# Side-chain replacements in a minibinder against an ABC transporter substrate-binding protein

The target was an ABC transporter substrate-binding protein from Verrucomicrobiota.

Target sequence: MNRRPFIALILAAPLLTHGAAADEAQATLRSTIDEVLGIANGASSRSALASSARSVLQRRVSFETMTRRAVGVGWKQFSSAQQAKATDLFTTLVIRTYSNKFTPGQTATIDYKAATNPASGRVDVPTTLVYKGSRYSVIYRMEQIGGWRIADVVIEGVSLVANYRSQLDASFKQGGAEAVIRSLEQSVSRPS

Starting binder sequence: SAIAEMLSLLKQHQGTSDAAEDRRIYRQMLALLEAIKDDDSDDANDARRLYEIFMGGRRFDYDQ

Backbone model:
Amino acid sequence: MNRRPFIALILAAPLLTHGAAADEAQATLRSTIDEVLGIANGASSRSALASSARSVLQRRVSFETMTRRAVGVGWKQFSSAQQAKATDLFTTLVIRTYSNKFTPGQTATIDYKAATNPASGRVDVPTTLVYKGSRYSVIYRMEQIGGWRIADVVIEGVSLVANYRSQLDASFKQGGAEAVIRSLEQSVSRPS
Amino acid sequence: SAIAEMLSLLKQHQGTSDAAEDRRIYRQMLALLEAIKDDDSDDANDARRLYEIFMGGRRFDYDQ
Repeated sequence: MNRRPFIALILAAPLLTHGAAADEAQATLRSTIDEVLGIANGASSRSALASSARSVLQRRVSFETMTRRAVGVGWKQFSSAQQAKATDLFTTLVIRTYSNKFTPGQTATIDYKAATNPASGRVDVPTTLVYKGSRYSVIYRMEQIGGWRIADVVIEGVSLVANYRSQLDASFKQGGAEAVIRSLEQSVSRPS
Repeated sequence: SAIAEMLSLLKQHQGTSDAAEDRRIYRQMLALLEAIKDDDSDDANDARRLYEIFMGGRRFDYDQ
């Protein structure tokens, strides 16, 4: 059953100016993931992995944006010092949590799917991650913040930022910025 | 399956704004983890991985 696939293909291809932004964001993501996987595969310990990966991730992830969105509307009531502390604690927590899940020397493969441009300065990059025989649908939400940076990770339809928001919003309602910071400090201090 | 149960709980968790509802969902996640503690299947391992990815910062707060 032939419908007009050739003409539709031609008309669809040249129109996408967000195609260039989507390509750029995906290339940035691919470079970031390749660098982190290289660190993970060569690391002698989980501590070495976390330390080496932190430098890359601080350049390529907007942890300030993730923390701000995880805190939500209460963020504007944080002082600059409280915002910086919350961001540092959240960064520490996320990096330690994920680095503790990788076994040094284990391989991961990532299949990159066509990126989409849901809004100006926002690109979603769908991927399939294969790790230890399991397959995960992972969408990287990229934003242009002094360059393309990861602003959220959606695994199997569940947003990392939205899940932390549920936890931190309860803390904020109980005792404001100080309660949020205490909650983050407690999370960072707990053994893995 | 354990992974399907964990994903359902994680999706409910990201939708909550009520502290009591949040605590109930969290306790359900802990109950699931207890039920699969000796299960070495890929399904159970994936459920544990998803929990650690999303809830790792909260994983030891059993008394609240």

All structures and binding changes were predicted computationally, and none was confirmed by measurement.

## 1. Tryptophan in place of Gln14

With tryptophan in place of Gln14, the binder was predicted to underperform the baseline, initially the starting design. The helix 1 glutamine had lain against target Val158 and Ala162 and hydrogen-bonded to the Ser159 backbone. The mutant could not be placed reliably, possibly because the indole was too bulky.

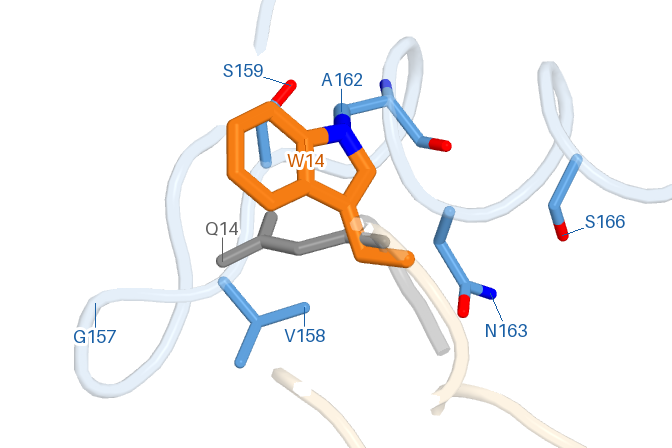
Tryptophan (orange) in place of Gln14 (gray), with target residues including Val158, Ser159 and Ala162 in blue. The close-ups each come from a single predicted structure, whose polar contacts are dashed; the discussion ignores those that don't recur across predictions.

## 2. Asparagine in place of Phe54

Between the baseline and the mutant with asparagine in place of Phe54, the better predicted binder was the baseline. The helix 3 phenylalanine had nestled among target Ile155, Val158, Leu160 and Asn163. No dependable pose emerged for the mutant, whose small amide probably suited this largely nonpolar patch poorly.

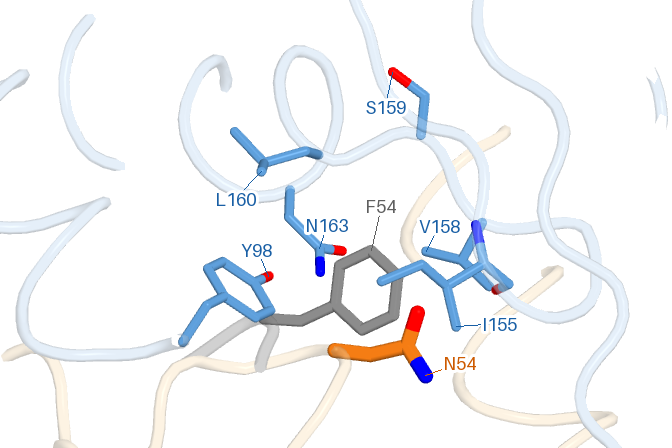
Asparagine in place of Phe54, with target Ile155, Val158, Leu160 and Asn163.

## 3. Phenylalanine in place of Arg49

Phenylalanine in place of Arg49 was judged a predicted improvement, and this mutant became the baseline. The helix 3 arginine had hydrogen-bonded to target Ser134 and Tyr136 but sat near the positively charged Lys132. Phenylalanine instead rested against Tyr136, so aromatic packing and relief of repulsion plausibly outweighed the lost bonds. Among other shifts, binder Arg58 gained contacts with target Asn163 and Tyr164.

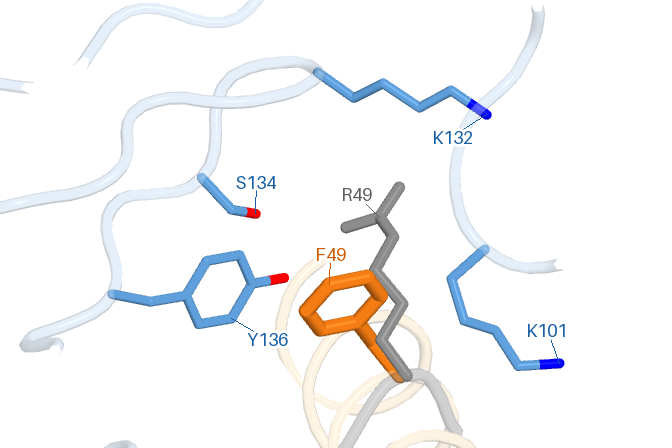
Phenylalanine in place of Arg49, with target Lys132, Ser134 and Tyr136.

## 4. Histidine in place of Leu7

Introduced into the baseline, histidine in place of Leu7 loosened predicted binding. The helix 1 leucine had leaned on target Glu156, and the mutant gave no trustworthy complex. A polar ring may have fitted there less well than an aliphatic side chain.

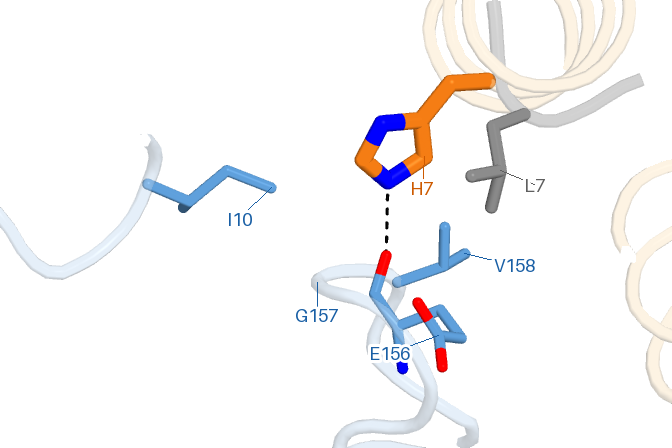
Histidine in place of Leu7, with target Glu156, Gly157 and Val158.

## 5. Histidine in place of Glu52

With histidine in place of Glu52, the binder was expected to track the baseline closely, and the replacement was not kept. This helix 3 position lost its salt bridge to target Lys101 but still lay against that lysine. A new hydrogen bond to the backbone of target Thr97 may have compensated.

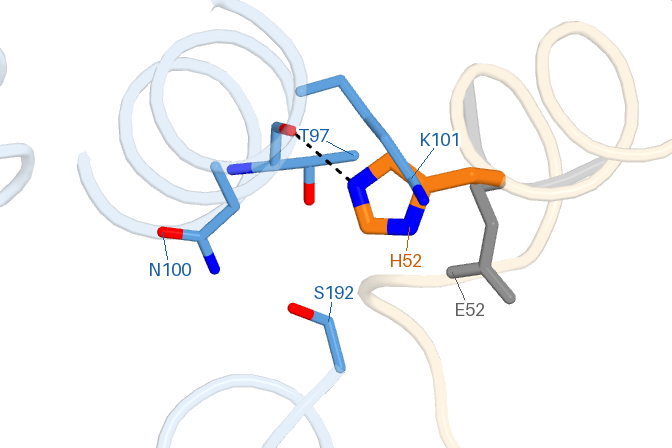
Histidine in place of Glu52, with target Thr97 and Lys101.

## 6. Histidine in place of Gln14

Of the baseline and the mutant with histidine in place of Gln14, the baseline was computed to bind better. Histidine still met target Ala162 but lost the hydrogen bond to the Ser159 backbone. The salt bridge from binder Glu52 to target Lys101 also disappeared, suggesting that the ring disturbed the wider fit.

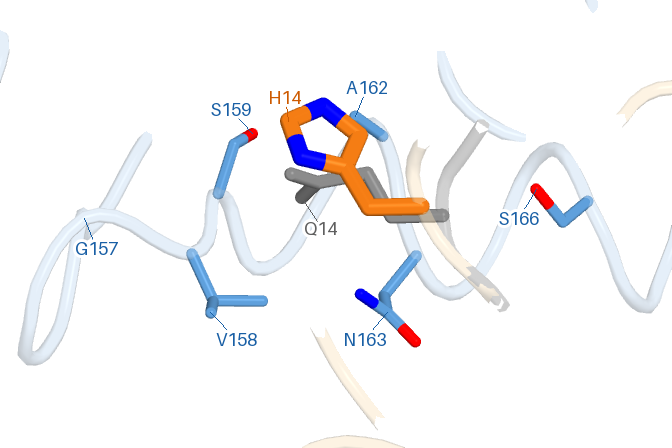
Histidine in place of Gln14, with target Ser159 and Ala162.

## 7. Glutamate in place of Gln14

For glutamate in place of Gln14, the computed verdict was an equivalent binder, and glutamine stayed. Glutamate also kept the contact with target Ala162 and lost the Ser159 bond, while binder Lys11 gained a hydrogen bond to the backbone of target Gly157. A slender, flexible shape therefore seemed more important than the Ser159 bond itself.

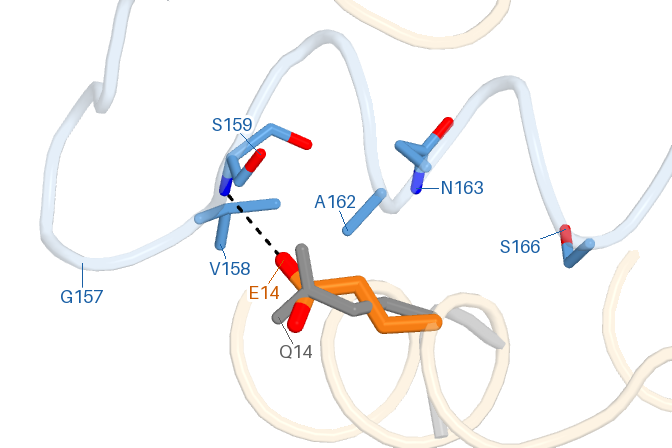
Glutamate in place of Gln14, with target Gly157, Ser159 and Ala162.

## 8. Isoleucine in place of Leu7

Built into the baseline, isoleucine in place of Leu7 preserved predicted binding and was not carried forward. It met target Glu156 as leucine had, consistent with a site that accepted either branched aliphatic side chain.

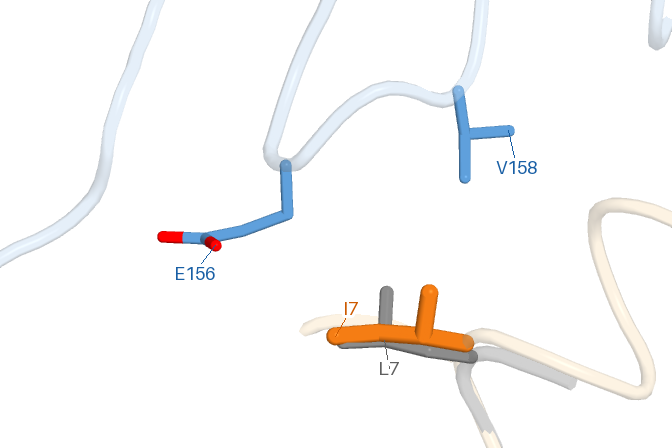
Isoleucine in place of Leu7, with target Glu156 and Val158.

## 9. Histidine in place of Leu50

With histidine in place of Leu50, the binder was predicted to fall far short of the baseline. The helix 3 leucine had sat against target Glu156. The mutant's binding mode was uncertain, but a rigid, polar ring may have been hard to accommodate there.

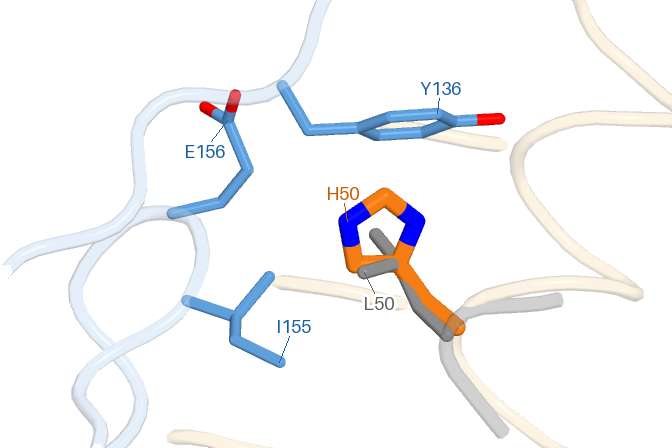
Histidine in place of Leu50, with target Tyr136, Ile155 and Glu156.

## 10. Valine in place of Lys11

Between the baseline and the mutant with valine in place of Lys11, the prediction favored the baseline. Lysine had extended from helix 1 to lie against target Val158, which valine only grazed. Shorter reach was a likely cause, perhaps with valine's lower helix propensity.

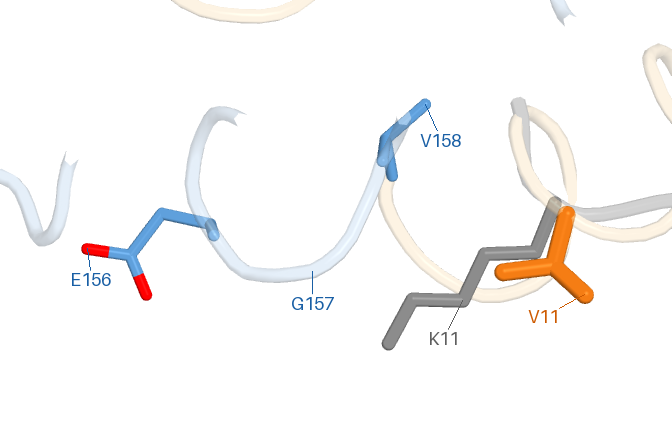
Valine in place of Lys11, with target Gly157 and Val158.

## 11. Leucine in place of Asp22

Leucine in place of Asp22 was rated a large predicted improvement and entered the baseline. The helix 2 aspartate had scarcely reached target Ser166, whereas leucine settled against it. Binder Gln14 and Thr16 gained backbone hydrogen bonds with that serine, although binder His13 lost a bond to it. Exchanging a charge for nonpolar bulk may have helped seat this region.

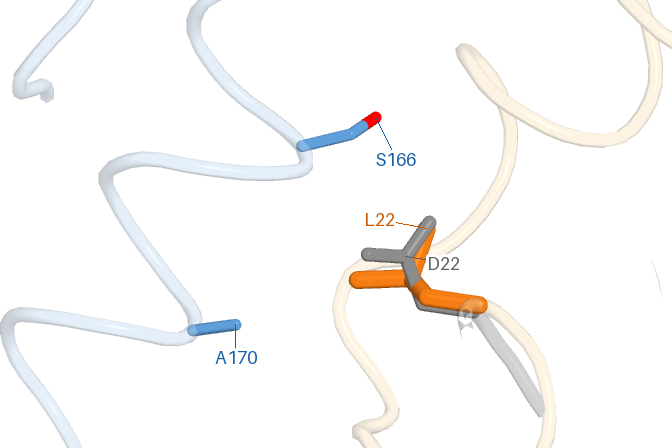
Leucine in place of Asp22, with target Ser166 and Ala170.

## 12. Phenylalanine in place of Leu50

Engineered into the baseline, phenylalanine in place of Leu50 weakened modelled binding. Leucine had contacted target Tyr136 in this baseline, and the ring reached Ile155 and Glu156 as well. Binder Arg58 exchanged a hydrogen bond to target Asn163 for a backbone bond with Ser187. These contacts did not readily explain the decline.

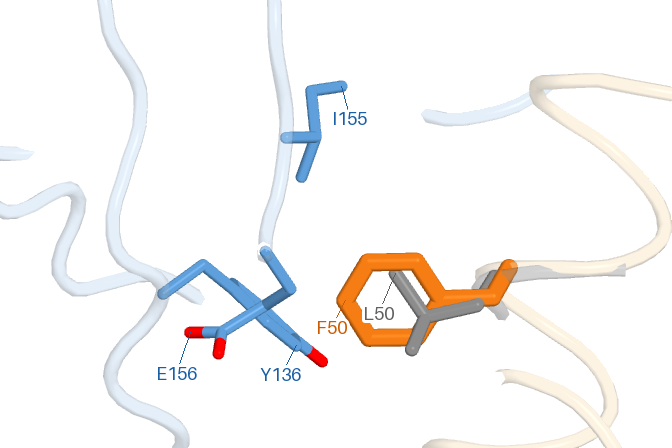
Phenylalanine in place of Leu50, with target Tyr136, Ile155 and Glu156.

## 13. Leucine in place of Ser17

With leucine in place of Ser17, the binder was expected to trail the baseline by a wide margin. The loop serine had hydrogen-bonded to target Asp169 and Lys173. Leucine still touched Asp169 but could make neither bond, and binder Gln14 and Thr16 lost their backbone bonds with target Ser166. This polar network probably depended on the small hydroxyl side chain.

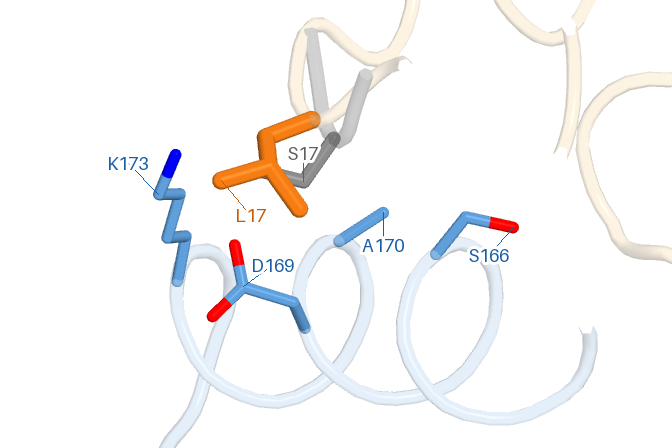
Leucine in place of Ser17, with target Ser166, Asp169 and Lys173.

## 14. Valine in place of Arg59

Of the baseline and the mutant with valine in place of Arg59, the better predicted binder was the mutant, which became the baseline. The loop arginine had offered only a backbone hydrogen bond to target Ser187. Valine tucked among target Tyr164, Gln167, Leu168, Ser183 and Ser187 and made a backbone bond with Gln167. Filling this partly nonpolar site likely outweighed contacts lost by binder Phe54 and Arg58.

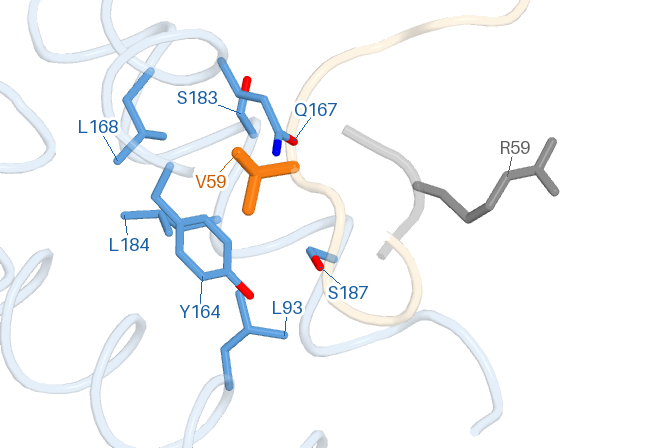
Valine in place of Arg59, with the old binder overlaid on the new pose beside target Tyr164, Gln167, Leu168 and Ser187.

## 15. Proline in place of Leu22

For proline in place of Leu22, the predicted verdict was an impaired binder, and leucine was retained. Proline merely brushed target Ser166, which leucine had rested against, and binder Ser17 lost contact with target Ser166 and Asp169. Shorter reach or distortion of helix 2 could have been responsible.

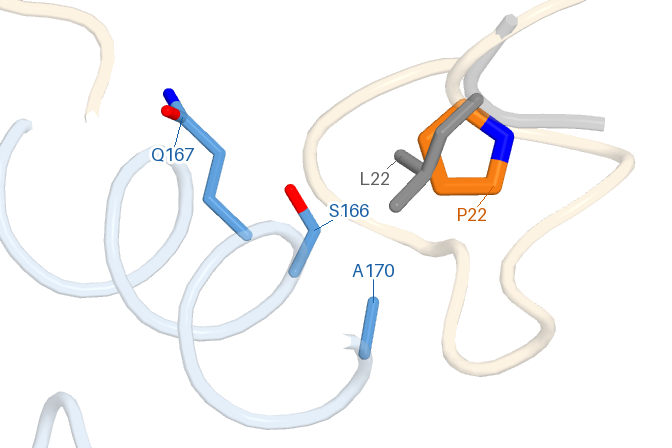
Proline in place of Leu22, with target Ser166, Gln167 and Ala170.

## Final design and target preferences

The best design carried Leu22, Phe49 and Val59 and was predicted to bind far better than the starting design, with a confidently modelled interface.

Final binder sequence: SAIAEMLSLLKQHQGTSDAAELRRIYRQMLALLEAIKDDDSDDANDARFLYEIFMGGRVFDYDQ

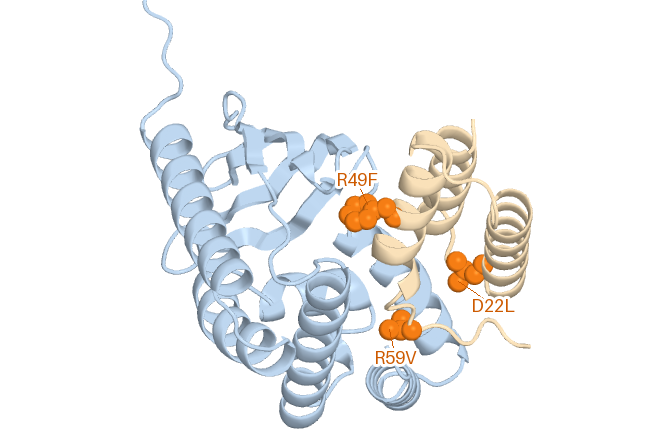
The final complex, with the target pale blue, the binder pale orange and side chains that differ from the start as orange spheres.

The predictions favored nonpolar binder side chains at several sites: leucine at 22 against target Ser166, phenylalanine at 49 against target Tyr131 and Tyr136, phenylalanine at 54 against target Ile155 and Val158, and valine at 59 beside target Tyr164 and Leu168. Around target residues 156 to 162, they favored leucine or isoleucine at binder position 7, the long lysine at 11, glutamine or glutamate at 14, and leucine at 50. Target Asp169 and Lys173 were better served by a small hydrogen-bonding partner, binder Ser17, while binder position 52 tolerated glutamate or histidine.

In the binder, the predictions disfavored rings at 14 and 50, histidine at 7, valine at 11, leucine at 17, aspartate or proline at 22, a small polar residue at 54, and arginine at 49 or 59.